# Recognition of S-adenosylmethionine decarboxylase proenzyme by a minibinder

A phenylalanine projects from a helix of the S-adenosylmethionine decarboxylase proenzyme from Comamonadaceae, and a 67-residue minibinder gathers side chains from two helices around its ring. Nothing here is measured in a laboratory: every structure and every outcome is a computed prediction.

Target sequence: MRGLHLTADLYQCRCEGRWLTDAQQLGQFARQAAEAVGLVVEREMAHVDASGGAMAALLLAGSHVCLHTWPQERGVTVDVCLAHAQDDFSAKARGLMFALVQRFQPEWTEQRSLDRGDGE

Starting binder: SISFDDIFDLAEEADASGGEEFDKRYKIFKEAVNTADYSYFSKDEVRVVKFVEKLLDARYEAYLAAQ

Modelled complex:
């Protein structure tokens, strides 16, 4: 099985505060972005943690997207993990990460890419 | 001749920039989008390019309104 796992740590996000605290808004935005790049979302989940951070997740066929905010630090972690079902899952993952990152308007990011399932 | 990866790199470079540098890089990105030969792109690559373009166009409109 092949896939692509993109992660991004976002720092000093300049977005409106509701993007760091409103988990339902985050989940809805993430679903819309996933659908815009041609993904089919099977389940959307949203939760506010005990510290007030917003968590959102999307489940897709063999794939997932996760967001977690840290409002006090104005930080966000983003995970996009897409399993290869068609050629160009890389393009979809990159486009989705682009939209998610832009939403938060970070001053600084640390992004990483991991190819999964070497051999094919 | 310009690949999906090249266009996407231009988009990321533009989005990471600000002010007059954003204006410059956005225009370079738009030129690439407007001149690319999409017959060499997959259906999904075209979809992603158009989506990213829409996101950068919205940012550019905001930039102009703030001038």
């Amino acid at each position: 099985m092949r896939g692509l796992h993109l992660t991004a740590d976002l720092y000093q996000c300049r977005c409106e505060g509701r993007w760091l605290t409103d988990a339902q808004q985050l989940g809805q935005f993430a679903r819309q972005a996933a659908e815009a790049v041609g993904l089919v979302v099977e389940r959307e989940m949203a939760h506010v943690d005990a510290s007030g951070g917003a968590m959102a997740a999307l489940l897709l066929a063999g794939s997932h997207v996760c967001l977690h905010t840290w409002p006090q630090e104005r930080g966000v972690t983003v995970d996009v993990c897409l399993a290869h079902a068609q050629d160009d899952f890389s393009a979809k993952a990159r486009g989705l990460m682009f939209a998610l990152v832009q939403r938060f308007q970070p001053e600084w990011t640390e992004q990483r890419s991991l190819d999964r399932g070497d051999g094919e | 001749s310009i690949s999906f990866d090249d266009i996407f790199d231009l988009a990321e470079e533009a989005d990471a920039s600000g002010g007059e540098e954003f204006d410059k890089r956005y225009k370079i990105f738009k030129e690439a989008v407007n001149t690319a030969d999409y017959s060499y792109f997959s259906k999904d690559e075209v979809r992603v390019v158009k989506f990213v373009e829409k996101l950068l166009d919205a940012r550019y409109e905001a930039y102009l309104a703030a001038q």

That ring is target F98. It meets F8, A11, E12 and D15 from the binder's first helix, and V52, L55 and L56 from its third. Binder R47, V48 and F51 cover a neighboring patch around target V37. Binder D5 and D9 form salt bridges with target R94, as binder D44 does with target K92.

Each mutant is made from, and compared with, the baseline, meaning the best design so far.

## V52->I

One would expect the V52->I mutant to bind about as tightly as the baseline. Valine and isoleucine both rest against target F98 from the third helix, and the extra carbon finds no new partner. The baseline keeps valine.

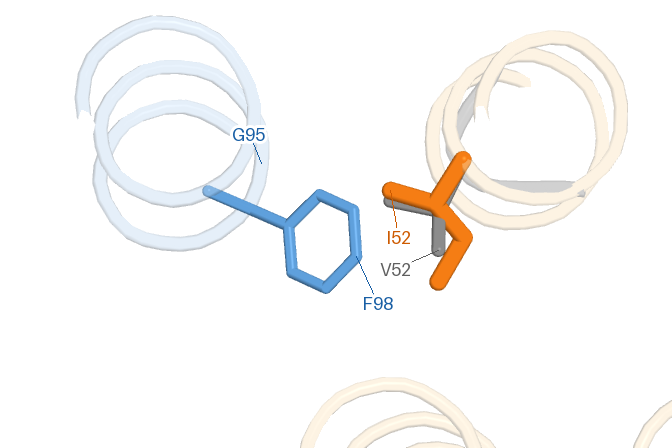
V52->I beside target G95 and F98, with the old side chain gray, the new one orange and target residues blue. Dashes in these pictures mark polar contacts in a single prediction; only those that persist from model to model count as bonds in the text.

## R59->K

For R59->K, the predicted verdict is stabilizing for binding. Both side chains are positive, and both only graze target Q102 from the third helix, so the contacts do not explain the gain. K59 enters the baseline.

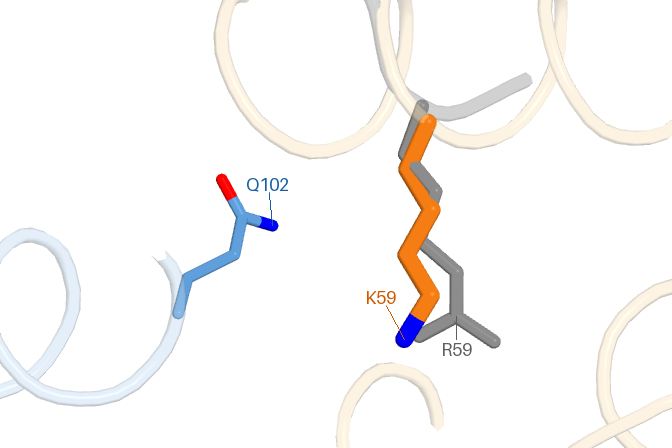
R59->K beside target Q102.

## D15->R

If D15->R were made, binding strength would probably be little changed. The first-helix aspartate lies against target F98 and Q102, hydrogen bonding to the latter. With arginine the binder docks differently, and this residue meets target M45 and H47 instead. Similar outcomes can thus conceal different arrangements. The swap is not kept.

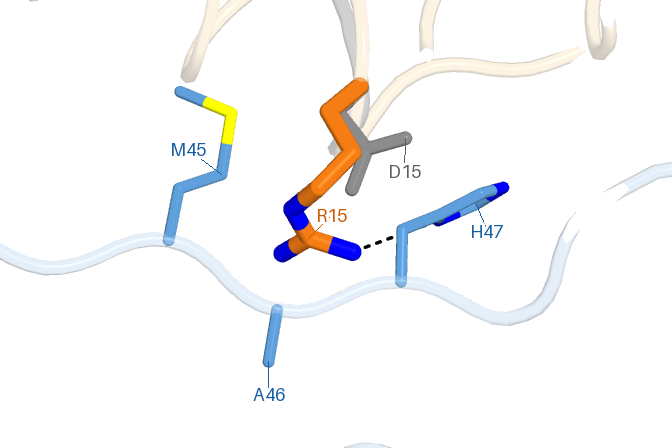
D15->R with target M45, A46 and H47, the old binder laid onto the new pose.

## D44->H/F51->S

The D44->H/F51->S mutant is expected to bind more weakly. Histidine still touches target D88 and K92 but forms no salt bridge. Serine merely brushes target A36 and V37, where phenylalanine covers both, along with A33 and A99. Either the lost charge pair or the lost nonpolar surface could be responsible, and neither swap is kept.

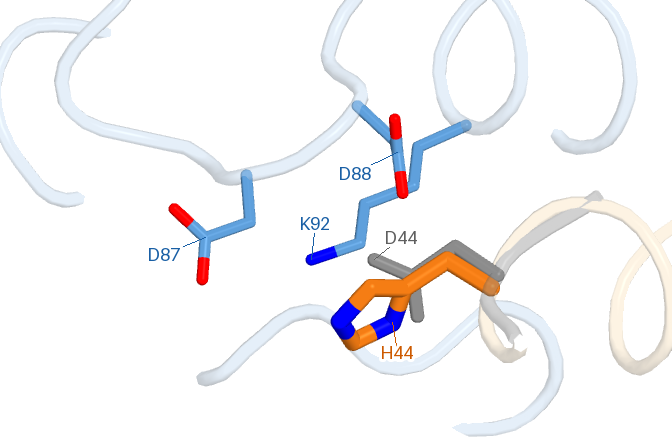
D44->H beside target D87, D88 and K92.

## D15->S

The computed verdict on D15->S is stabilizing for binding. Serine stays against target F98 and gives up the hydrogen bond to target Q102, which now bonds to the backbone of binder L55. A small neutral group may be easier to place beside an aromatic ring than a strongly hydrated carboxylate. S15 joins K59 in the baseline.

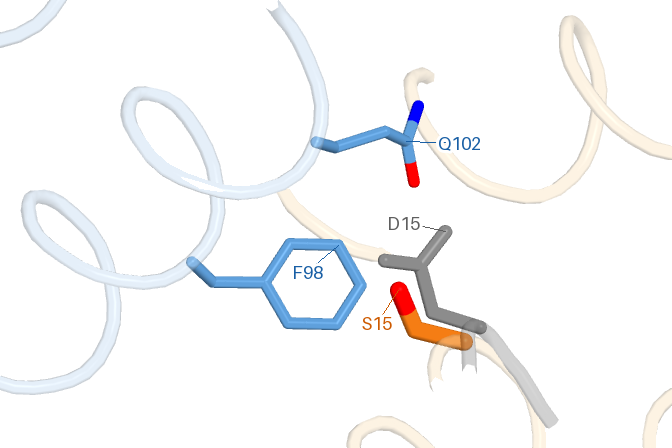
D15->S beside target F98 and Q102.

## D44->R/R47->Q

If D44->R/R47->Q were made, binding would probably be severely compromised. Arginine at 44 replaces the salt bridge to target K92 with a meeting of like charges. In the baseline, binder R47 lies over target V37 and G38 and hydrogen bonds to the backbone of E35 and A36, whereas glutamine holds no lasting contact. Both swaps plausibly contribute, and both are discarded.

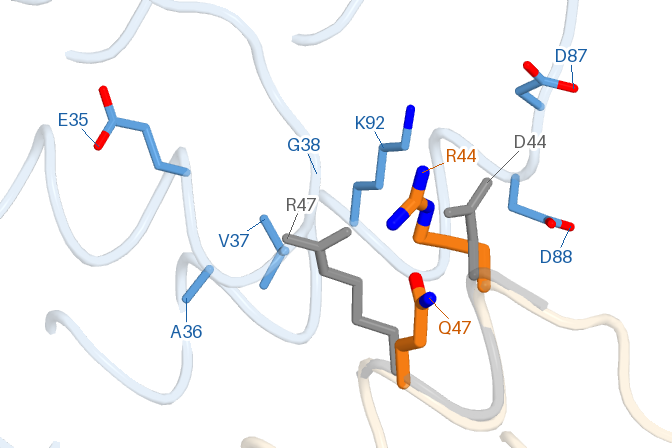
D44->R/R47->Q with target E35 to G38, D87, D88 and K92.

## D44->K

One would expect D44->K to weaken binding greatly. The mutant cannot be placed reliably on the target, so its contacts are unknown. This single swap suggests that the aspartate's attraction to target K92 matters more than its proximity to the negative target D88. D44 stays.

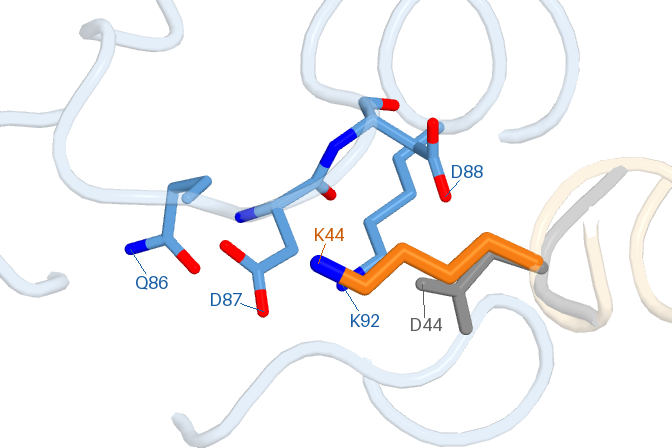
D44->K laid onto the earlier pose, with target Q86, D87, D88 and K92.

## L56->I

L56->I is predicted to be destabilizing for binding. Both isomers touch target F98. Elsewhere, binder S15 gains a hydrogen bond to target Q102, binder E45 approaches the like-charged target D88, and binder E12 loses the salt bridge it makes with target R94 in this baseline. Branching nearer the backbone may disturb the fit around the ring. Leucine is retained.

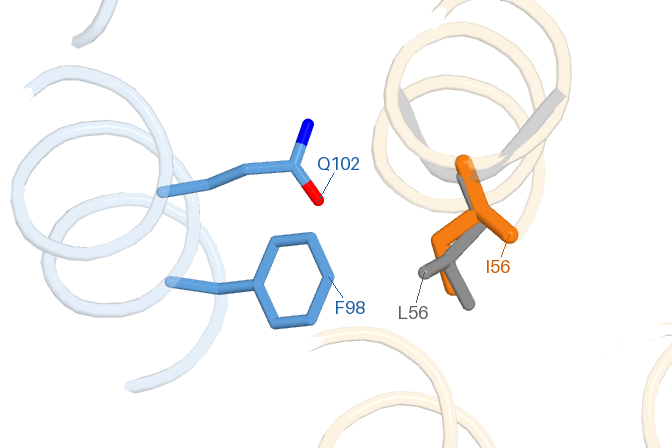
L56->I beside target F98 and Q102.

## V48->Y

With V48->Y, binding would probably suffer badly. Valine sits on the third helix between target V37 and A91, while the tyrosine mutant has no dependable docking arrangement. The likely reason is that the space is too small for a phenol ring. V48 stays.

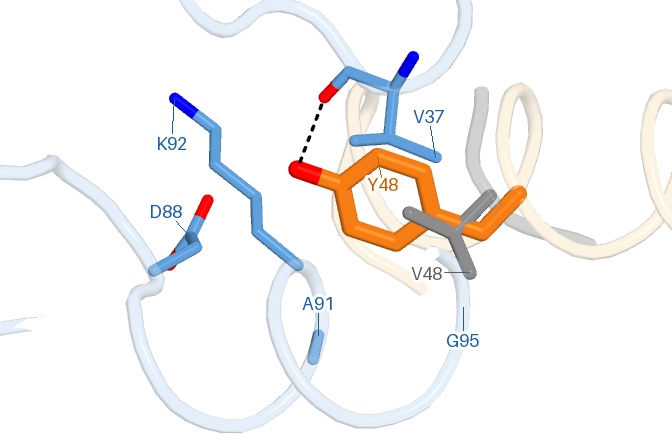
V48->Y among target V37, D88, A91, K92 and G95.

## V52->I/K59->R

The V52->I/K59->R mutant is expected to bind about as tightly as the baseline, which stands. Position 52 keeps its contact with target F98. Lysine at 59 now rests on target Q102, while arginine only skims it. Binder S15 gains a hydrogen bond to Q102, and binder E12 loses its bridge to target R94. Lysine's earlier advantage is not evident in this combination.

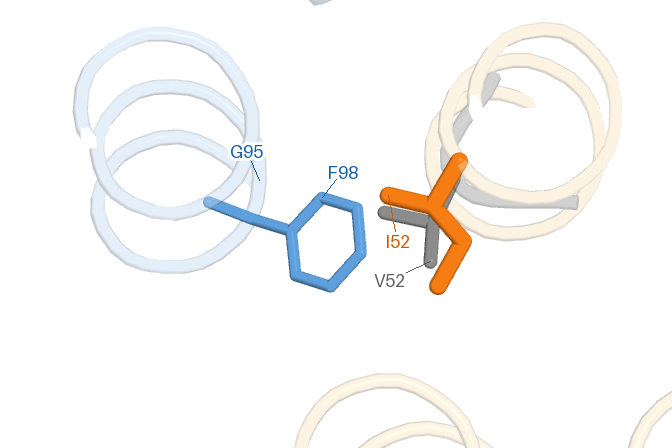
V52->I beside target G95 and F98.

## S15->R/V52->I

For S15->R/V52->I, the predicted verdict is strongly destabilizing for binding. The binder shifts and both positions leave target F98, with R15 meeting target M45 and H47, and I52 meeting M45. Binder D9 and E12 lose their bridges to target R94, and binder F51 leaves target A33. Arginine is the likelier cause, since it also alters the docking on its own. The pair is discarded.

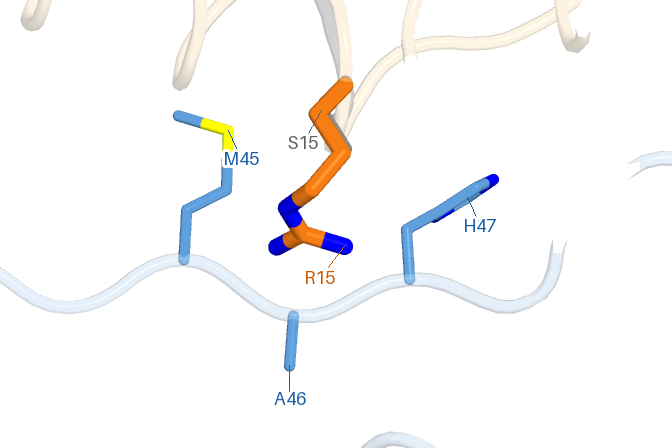
S15->R with target M45, A46 and H47, the old binder laid onto the new pose.

## F8->V/L56->K

If F8->V/L56->K were made, binding would probably be compromised. Binder F8 spans target R94, G95 and F98, but valine reaches only R94. Lysine at 56 keeps the F98 contact and adds a hydrogen bond to target Q102. Binder S15 and V48 lose touch with target F98 and A91, respectively. Thinner packing may explain the decline, though the swaps cannot be judged separately. Neither is kept.

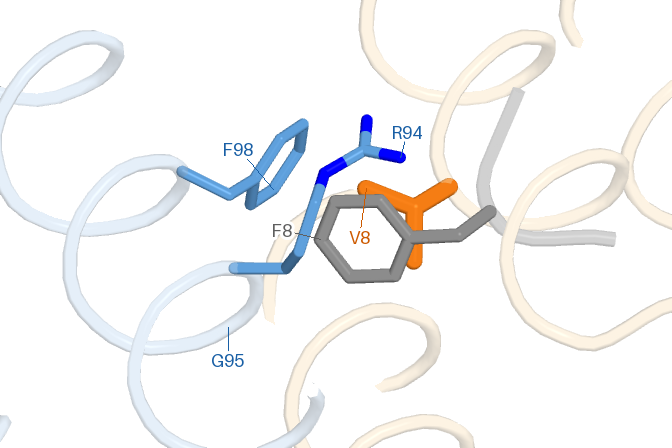
F8->V beside target R94, G95 and F98.

## R47->Y

One would expect the R47->Y mutant to bind far more weakly. Tyrosine keeps a hydrogen bond to the backbone of target A36 but loses the bond to E35 and the contact with G38. Among other rearrangements, binder V48 leaves target V37 and binder F51 leaves target A33. A rigid ring seems a poor substitute for arginine's flexible reach and multiple hydrogen bond donors. R47 stays.

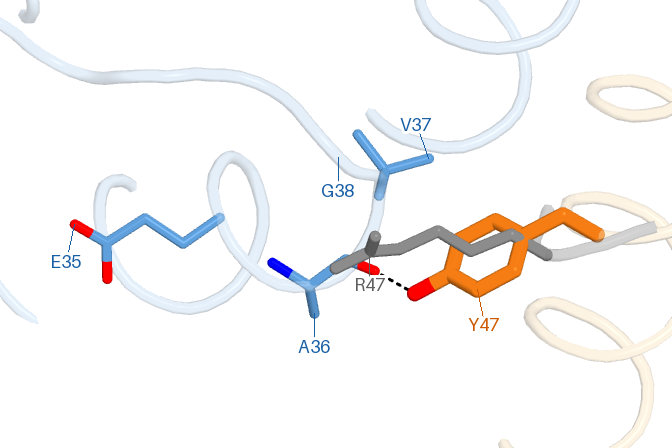
R47->Y beside target E35, A36, V37 and G38.

## K59->Q

The computed verdict on K59->Q is strongly destabilizing for binding. Glutamine hydrogen bonds to target Q102, where lysine simply rests against it, so the contacts do not account for the loss. The positive charge shared by lysine and arginine may matter, although no salt bridge is seen. K59 stays.

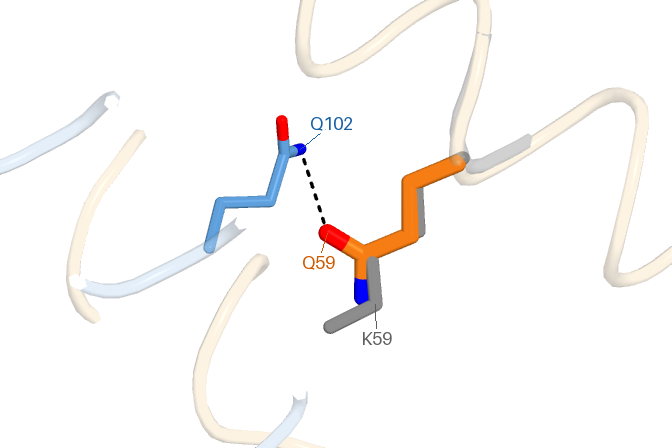
K59->Q beside target Q102.

## R47->H

Were R47->H made, binding would probably be much weaker. Histidine, like tyrosine, bonds to the backbone of target A36 and touches V37, but misses E35 and G38. Again binder V48 loses target V37 and binder F51 loses target A33. The repetition suggests that arginine also helps seat its nonpolar neighbors, and the baseline keeps it.

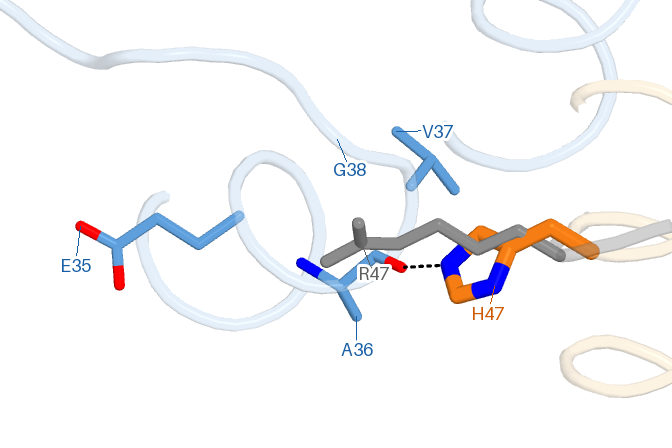
R47->H beside target E35, A36, V37 and G38.

## F8->D/E45->W

The F8->D/E45->W mutant is expected to bind far more weakly, and no trustworthy placement emerges for it. Aspartate puts a charge where a ring covered target R94, G95 and F98. Tryptophan adds bulk where glutamate only grazed target A91. Either could disrupt the fit, and neither is kept.

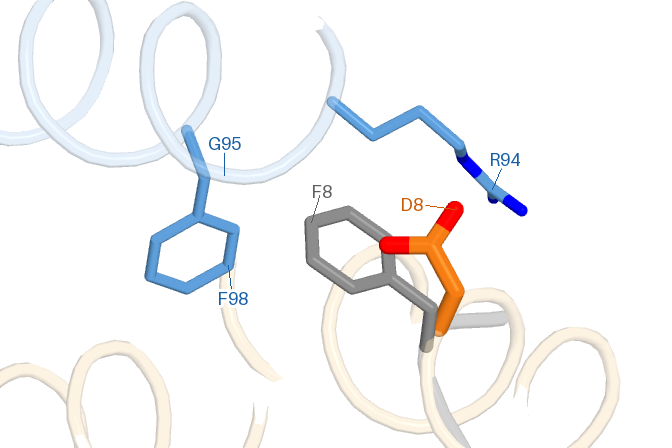
F8->D laid onto the earlier pose, with target R94, G95 and F98.

## E45->M/V52->L

E45->M/V52->L is predicted to be destabilizing for binding. Methionine makes only glancing contact with target D88 and A91, and leucine still meets target F98. On the first helix, S15 gains a hydrogen bond to target Q102, but D9 and E12 both lose their bridges to target R94. That indirect loss may be the cost, though it cannot be assigned to one swap. The baseline stands.

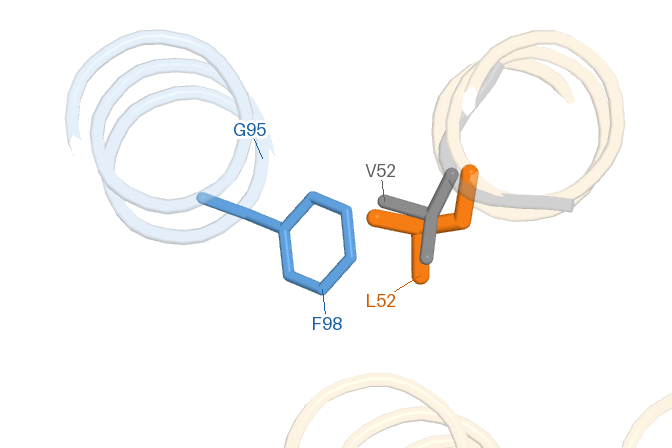
V52->L beside target G95 and F98.

## N34->K/V52->I

If N34->K/V52->I were made, binding would probably be about the same. Position 34, on the second helix, has no lasting target contact with either side chain, and isoleucine again rests on target F98. Binder S15 gains its bond to target Q102 as binder E12 loses its bridge to target R94. The pair is not adopted.

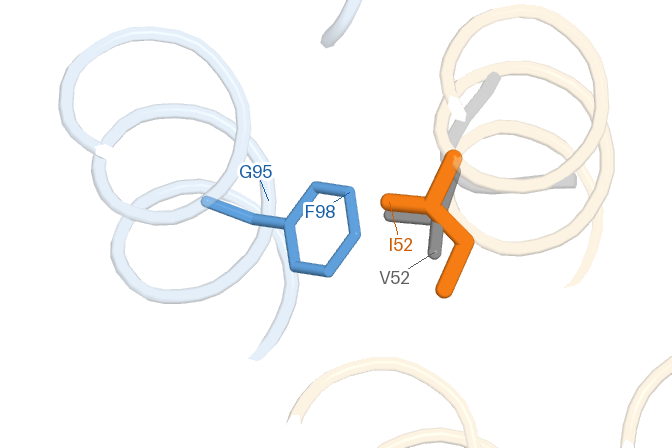
V52->I beside target G95 and F98.

## G18->R/L55->K

One would expect the G18->R/L55->K mutant to bind far more tightly. Glycine, in the loop after the first helix, has no steady partner. Arginine reaches out to form a salt bridge with target E107 and lies against target R14 despite their like charges.

Lysine at 55 keeps leucine's contact with target F98, presumably through its hydrocarbon stem, but loses the contact with target A99 and the backbone hydrogen bond to target Q102. The new salt bridge is an attractive explanation for the gain, but neither swap is tested alone. Both enter the baseline.

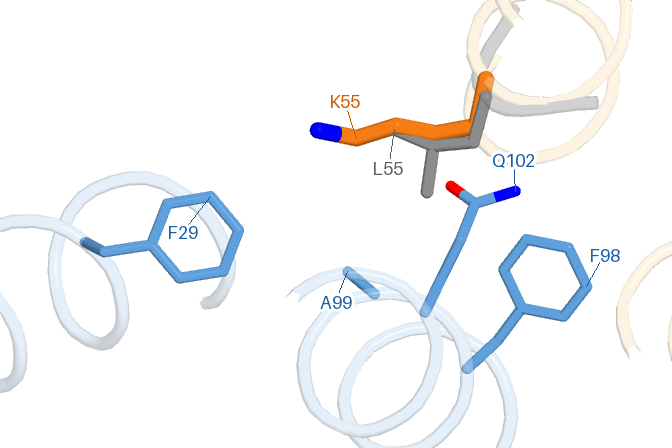
L55->K among target F29, F98, A99 and Q102.

## The resulting design

The best design overall carries D15->S/G18->R/L55->K/R59->K. Its interface is modelled with confidence, and its predicted binding is far better than that of the starting binder.

Final binder: SISFDDIFDLAEEASASRGEEFDKRYKIFKEAVNTADYSYFSKDEVRVVKFVEKKLDAKYEAYLAAQ

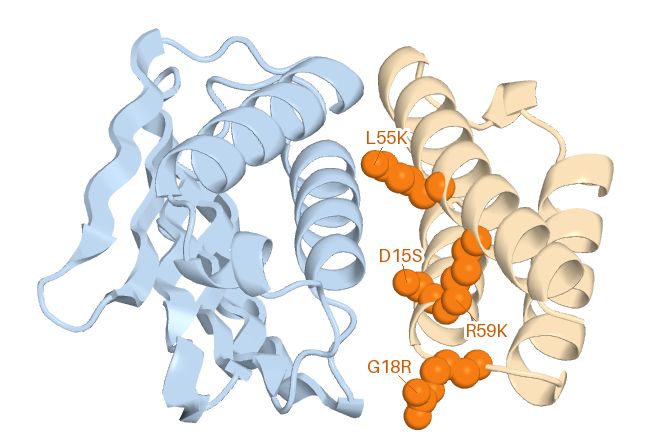
The whole final complex, with the target pale blue, the binder pale orange and the side chains that differ from the start as orange spheres.

## What this target wants from a binder

The predictions favor a closely fitted nonpolar center. Binder F8, A11, V52 and L56 surround target F98, while a compact V48 and an aromatic F51 cover the patch around target V37. Isoleucine is tolerated at 52 but unfavorable at 56, and tyrosine at 48 is strongly disfavored. Mutants lacking F8 or F51 all fare worse, although each also carries a second swap. At 15, small neutral serine is preferred to aspartate or arginine.

Around this center, the predictions favor specific polar partners: acids at binder 5, 9 and 12 facing target R94, S42 bonding to target D88, and aspartate at 44 facing target K92. Position 47 calls for arginine over target V37 and G38, and position 59 for a positive side chain, with lysine at least as good as arginine. Arginine at 18, reaching target E107, is favored together with lysine at 55.

The predictions argue against a positive charge at 44, a ring at 47, glutamine at 59 and arginine at 15. They also caution against judging a swap by a new hydrogen bond, since several mutants gain one to target Q102 without any improvement in predicted binding.